Researcher: Which surface does this minibinder cover on its target, a NADAR domain-containing protein from an unclassified Devosia?

Target: MSTSEIRFYRASEKPFGAFSNLYRRPIVFEGETFKTSEHAYQAGKARKPEVRRWLMDAPSPALLAMAAHGLYYWDVAPGWSKFKFDRMRGVLAAKFTQHDDLRALLFSTGNARLIETAAEDNPVNRLWGEVNGVGQNMLGVMLMELRAELQSPTGKLDIWAARQAAE

Starting binder: QTEEEEKKEEIDRYIARILYRGLRRHLKRRARNTKDENKRKKYRKILEKLEKHKKIYGFDLKKMRKFIEEYAEDEDFFEDYFGER

This is the structural model for those sequences.
Amino acid sequence: MSTSEIRFYRASEKPFGAFSNLYRRPIVFEGETFKTSEHAYQAGKARKPEVRRWLMDAPSPALLAMAAHGLYYWDVAPGWSKFKFDRMRGVLAAKFTQHDDLRALLFSTGNARLIETAAEDNPVNRLWGEVNGVGQNMLGVMLMELRAELQSPTGKLDIWAARQAAE
Amino acid sequence: QTEEEEKKEEIDRYIARILYRGLRRHLKRRARNTKDENKRKKYRKILEKLEKHKKIYGFDLKKMRKFIEEYAEDEDFFEDYFGER
């Protein structure tokens, strides 16, 4: 039994570029407004408040990601390698509970496999997406999990709560 | 006399080092991994400019920020970096 596939990567692609963390849509997460889900995600990585604040002020998510890539090991929050997955889930939940249009797009994908399809073959791209059909596709897996969760009773309460905070 | 100003300068230099480090690593990886010779030459040229910039200005955050911002909207420059997390 095959299922349709939706592949995405660049934030500029229409319409599914909106699934990229680099897509420019502000979210509120942990009581703070972030320019993009990438900003919100990377905010948990920087250990020192001054470094974190500077990263969050980056004018583009690409500059942010590049600066975060340059962090020394002692600047990275302890345990990041483990808790980054739950952080990504939380950030994605915030993004799709807070934006009705993005949530509608996510639901429009039905039961399709959602796959972040990267060009460069490296361990990070194989973890978060696929390269030439190979990878764990963690971003895609989390989006599919969230797609199901937001249609549950708990997910509907989260959506209602997000609308109240925005009003 | 301004302890706060001295701390800010130290933090700024530290951030400039992080930006330099991130950009240098990205440019080296792109130059190594790209199959497009024109792109490889572009990345090597930018890398040379980055090293000259560091030699002239050291880790001056304002100057480093300006250097990087020239490329801020270049999706091809940042394409594979968008996939790293």

Modeller: A largely helical face and its flanking loops. Binder helix 1 lies along target Trp54, Ala67 and Gly70 to Tyr72, helix 3 meets target Leu63 and Met66, and helix 4 reaches target Arg10 and Glu120. All structures and outcomes here are computed predictions, untested by experiment.

Researcher: What is the net effect of Glu79Tyr with Asp80Asn, in helix 4?

Modeller: A predicted gain in binding, making this candidate the current lead. Tyr79 trades a salt bridge with target Arg10 for packing against Tyr9 and Arg10 and a backbone hydrogen bond to Tyr9. Asn80 removes a negative charge beside target Glu120. Either change could be responsible.

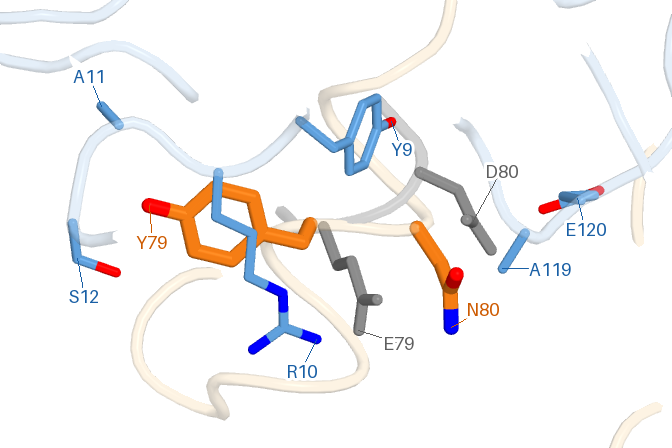
Glu79Tyr and Asp80Asn near target Tyr9, Arg10 and Glu120, with old side chains gray, new ones orange and target residues blue. These views use one predicted model apiece and draw its polar contacts as dashes; some don't hold up in repeat predictions, and the text doesn't count them.

Researcher: What's the verdict on Phe78Met, in the same helix?

Modeller: No real predicted change, so the lead stays. Methionine keeps the contact with target Pro61 and adds Ala62, suggesting that either hydrophobic side chain serves.

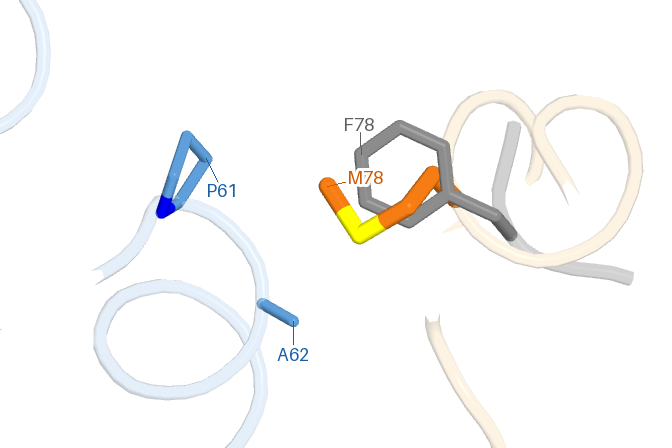
Phe78Met beside target Pro61 and Ala62.

Researcher: Is Ile18Met, in helix 1, bad news?

Modeller: Yes, predicted binding weakens, and it is dropped. Methionine keeps isoleucine's contacts with target Val51, Ala67, Gly70 and Leu71 but loses Tyr72. Binder Arg21 also loses its hydrogen bond to target Leu71's backbone.

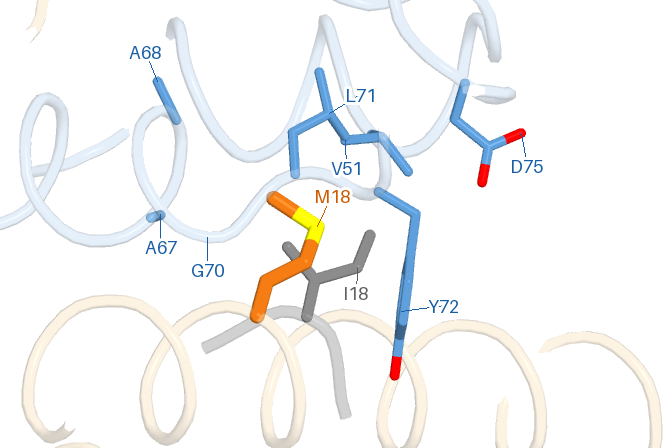
Ile18Met among target Val51, Ala67, Leu71 and Tyr72.

Researcher: Explain what Tyr14Gln with Ile18Thr does in that helix.

Modeller: It severely impairs predicted binding and is discarded. No reliable placement emerges, so the new contacts are unknown. Both originals rest against target Val51 and Tyr72, and smaller polar replacements probably strip away hydrophobic cover, though the blame cannot be divided.

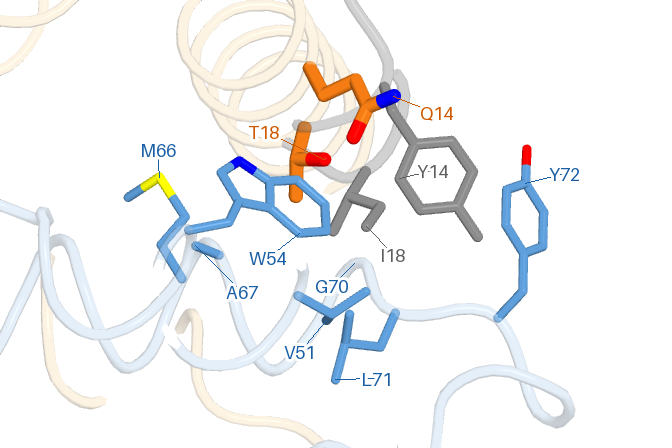
Tyr14Gln and Ile18Thr with target Val51, Trp54 and Tyr72.

Researcher: What is the net effect of Ile18Leu?

Modeller: A predicted gain, giving a new lead. Leucine lets go of target Ala67 but, unlike methionine, retains Tyr72, which binder Arg17 now also touches. Leucine's shape may fit better, though the contacts alone don't establish why.

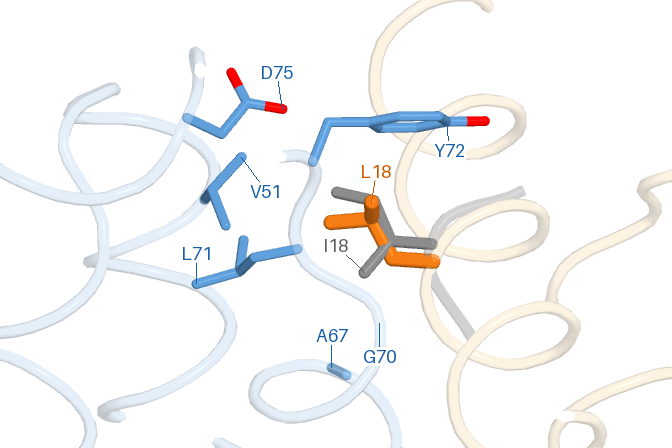
Ile18Leu among target Val51, Ala67, Leu71 and Tyr72.

Researcher: And the verdict on Tyr14Lys?

Modeller: Unfavorable: weaker predicted binding, so tyrosine stays. Its ring lies against target Val51, Tyr72 and Asp75, and it hydrogen-bonds to Asp75. Lysine gives these up and leans on target Trp54, apparently a poor exchange here.

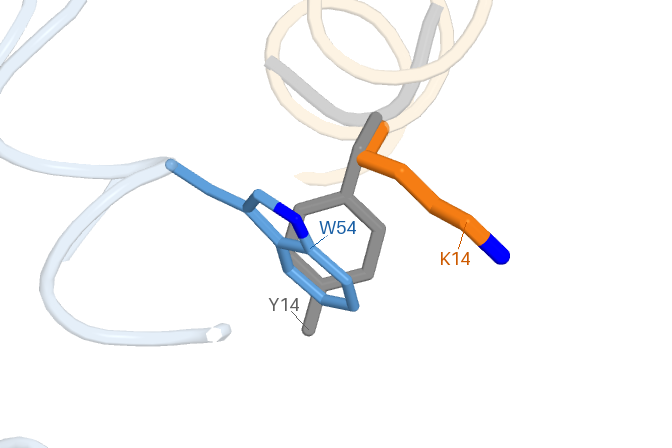
Tyr14Lys beside target Trp54, with the old binder overlaid on the new pose.

Researcher: Is Leu19Ala, also in helix 1, bad news?

Modeller: Yes, the predicted loss is large, and leucine stays. It spans target Trp54, Leu63, Met66 and Ala67, whereas alanine reaches only Trp54. That probably leaves a hollow in the hydrophobic center of the interface.

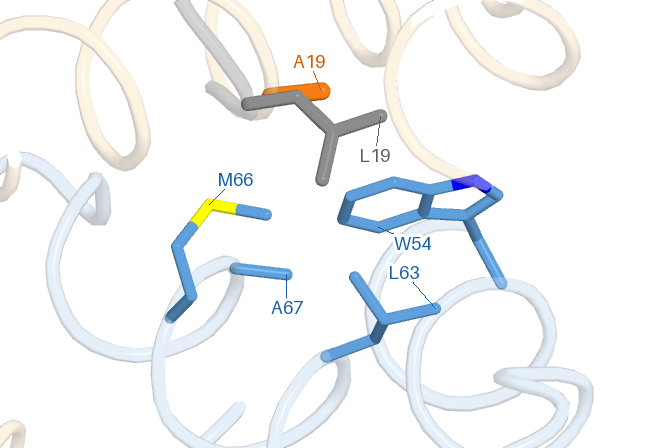
Leu19Ala facing target Trp54, Leu63, Met66 and Ala67.

Researcher: Explain what Arg85Gln does at the binder's tail.

Modeller: It leaves predicted binding about the same and isn't kept. Arginine rests on target Tyr41 and Trp128, while glutamine only grazes that region, so this packing seems dispensable.

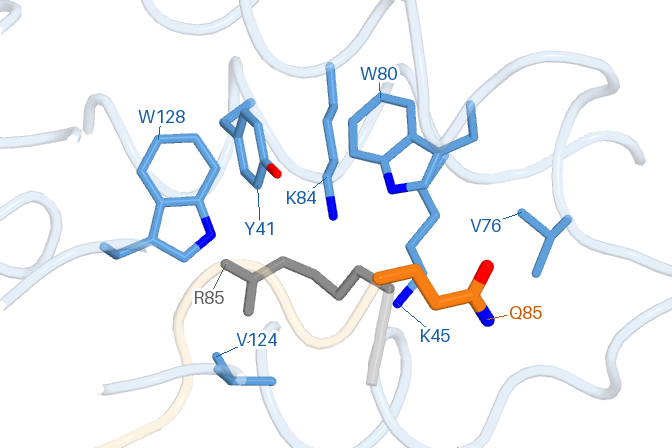
Arg85Gln near target Tyr41, Lys84 and Trp128.

Researcher: What is the net effect of Glu84Gln, next door?

Modeller: A predicted gain, and it becomes the lead. Glutamate merely brushes target Lys45, His69 and Val124, whereas glutamine settles against target Leu22. A neutral amide is probably easier to place beside that hydrophobic side chain.

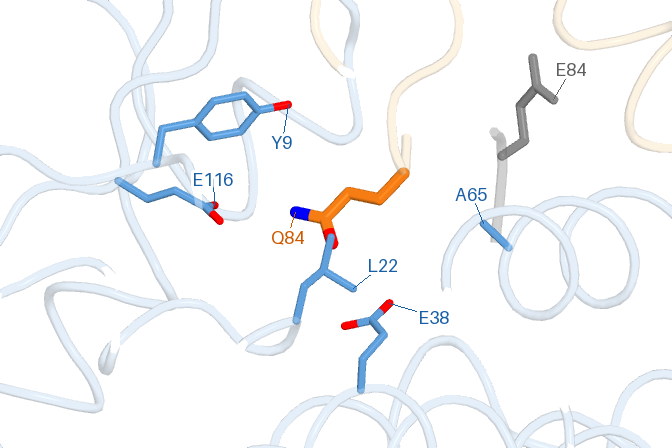
Glu84Gln near target Leu22, Glu38 and Glu116, with the old binder overlaid on the new pose.

Researcher: What's the verdict on Tyr14Lys in this lead?

Modeller: Strongly unfavorable in the prediction, so it is dropped. Lysine again swaps the target's Val51, Tyr72 and Asp75 for Trp54. The binder shifts, and its Leu18 loses target Tyr72, suggesting that tyrosine helps hold this pose.

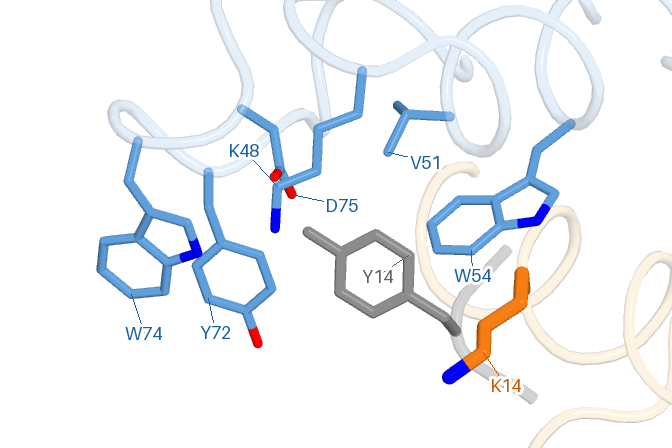
Tyr14Lys with target Val51, Trp54, Tyr72 and Asp75.

Researcher: Is it bad news to combine Leu18Phe, Arg25Lys and Arg30Tyr in helix 1 with Arg65Met in helix 3?

Modeller: Neither good nor bad in the prediction, so the lead stands. Phe18 adds target Ala67 and Asp75, Lys25 preserves the hydrogen bond to target His69's backbone, and Met65 adds target Pro59. Tyr30 largely withdraws from target Glu120. Gains and losses may cancel.

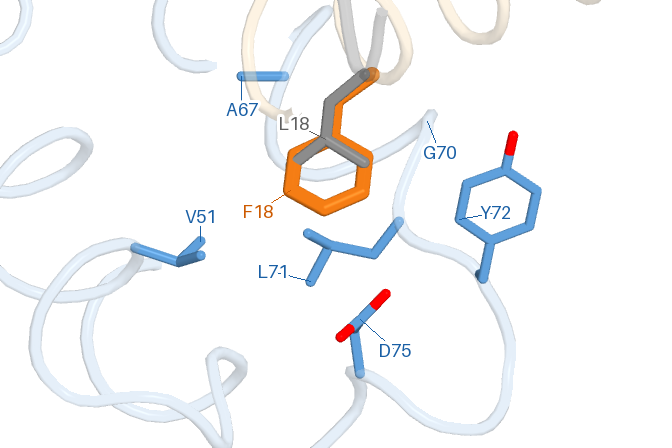
Leu18Phe among target Val51, Ala67, Tyr72 and Asp75.

Researcher: Explain what Leu61Trp does in helix 3.

Modeller: It sharply impairs predicted binding and is rejected. Leucine hardly reaches target Trp54. Tryptophan presses against it, but binder Leu19 loses Trp54 and Ile15 loses target Val51. The bulky ring may be displacing helix 1.

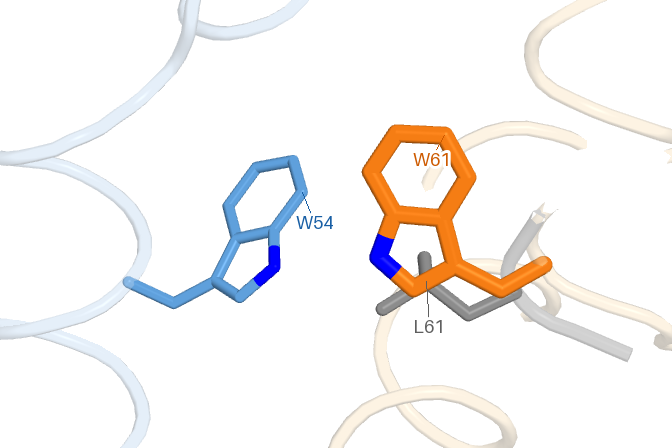
Leu61Trp beside target Trp54.

Researcher: What is the net effect of Tyr14Lys, Ile15Leu and Arg21Asn in helix 1, with Gln84Glu in the tail?

Modeller: A predicted loss, so none is kept. The binder shifts, with Lys14 on target Trp54 and Leu15 leaving target Val51 and Trp54 for Ala58. The shorter Asn21 bonds to target Gly70's backbone but no longer Leu71's, and Glu84 loses target Leu22. No single culprit can be identified.

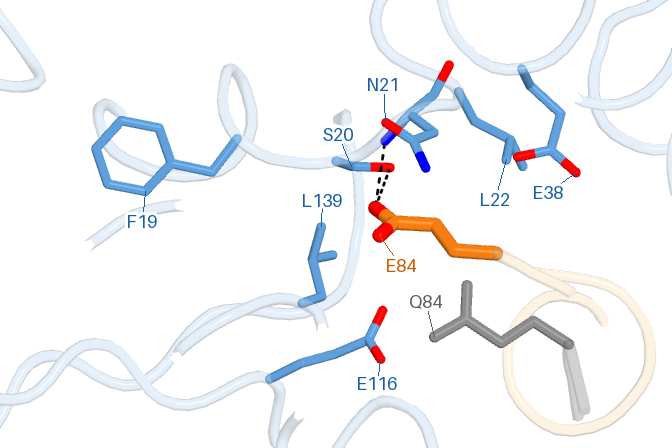
Gln84Glu near target Leu22, Glu38 and Glu116, with the old binder overlaid on the new pose.

Researcher: What's the verdict on Tyr14Lys, Gly22Ala and Arg30Lys in helix 1, with Tyr81Asn in helix 4?

Modeller: Favorable: stronger predicted binding, and all enter the lead. The binder shifts, with Lys14 again on target Trp54. Ala22 nestles against target Met66 and His69, which glycine only skims, and Lys30 turns a packing contact with target Glu120 into a salt bridge. Asn81 just grazes Glu120, replacing a tyrosine without a stable contact. Since Lys14 alone fares poorly, its companions probably compensate, but none is tested separately.

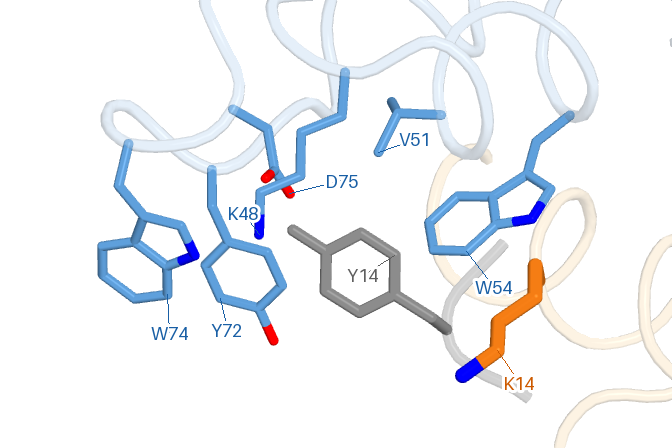
Tyr14Lys with target Val51, Trp54, Tyr72 and Asp75.

Researcher: Is Gly83Gln, in the tail, bad news?

Modeller: No, predicted binding improves, and this becomes the lead. Glycine scarcely meets target Leu22 and Ala65, while glutamine hydrogen-bonds to target Glu116. Binder Gln84 also gains a bond to target Asn21. These may secure the tail, outweighing binder Glu75's lost salt bridge with target Arg10.

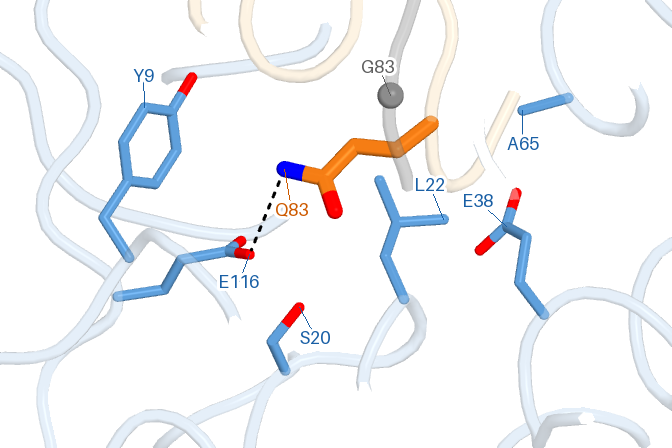
Gly83Gln near target Leu22, Ala65 and Glu116.

Researcher: Explain what Leu19Met does in helix 1.

Modeller: It leaves predicted binding essentially unchanged, so leucine stays. Methionine loses target Met66 but keeps Leu63 and Ala67, apparently supplying the bulk that alanine lacks.

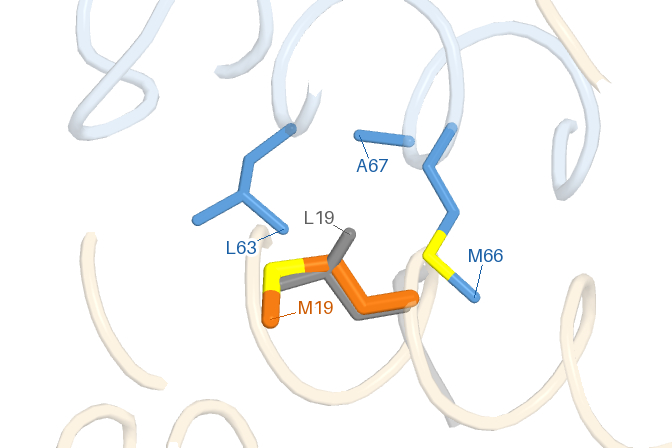
Leu19Met facing target Leu63, Met66 and Ala67.

Researcher: What is the net effect of Glu75Tyr, in helix 4?

Modeller: A predicted loss, so it is dropped. Glutamate hydrogen-bonds to target Ser12, while tyrosine finds no lasting partner. Binder Phe77 and Phe78 also lose target Met66 and Leu63 respectively, suggesting that the helix is less well seated.

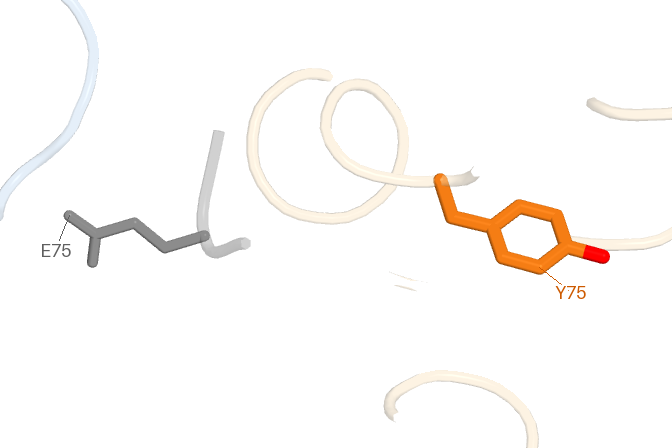
Glu75Tyr, with the old binder overlaid on the new pose and no target residue close enough to draw.

Researcher: Which candidate is best overall?

Modeller: The one completed by Gly83Gln, which also carries Tyr14Lys, Ile18Leu, Gly22Ala, Arg30Lys, Glu79Tyr, Asp80Asn, Tyr81Asn and Glu84Gln. It is predicted to bind far better than the start, with a confidently modelled interface.

Final binder: QTEEEEKKEEIDRKIARLLYRALRRHLKRKARNTKDENKRKKYRKILEKLEKHKKIYGFDLKKMRKFIEEYAEDEDFFYNNFQQR

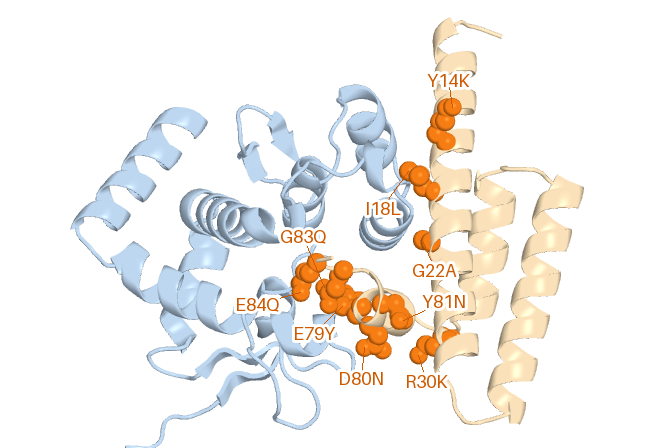
The final complex, with the target pale blue, the binder pale orange and side chains differing from the start as orange spheres.

Researcher: What does this target want from a binder?

Modeller: The predictions favor hydrophobic cover over target Trp54, Leu63, Met66, Ala67 and Leu71. In helix 1, that means Ile11, Ile15, leucine at 18 and leucine or methionine at 19, with Ala22 fitting alongside. Helix 4 adds Phe77, Phe82 and phenylalanine or methionine at 78.

Around that center they favor polar partners: binder Arg21 and Arg25 for the target backbone at Gly70 and His69, Glu75 for target Ser12, and neutral glutamines at 83 and 84 near target Glu116. Tyr79 on target Tyr9, and Asn80 and Lys30 beside target Glu120, are supported only in combinations.

They disfavor alanine at binder position 19, methionine at 18, smaller polar residues at 14 and 18 together, tryptophan at 61 and tyrosine at 75. Replacing Tyr14 with lysine is disfavored on its own and succeeds only alongside Ala22, Lys30 and Asn81.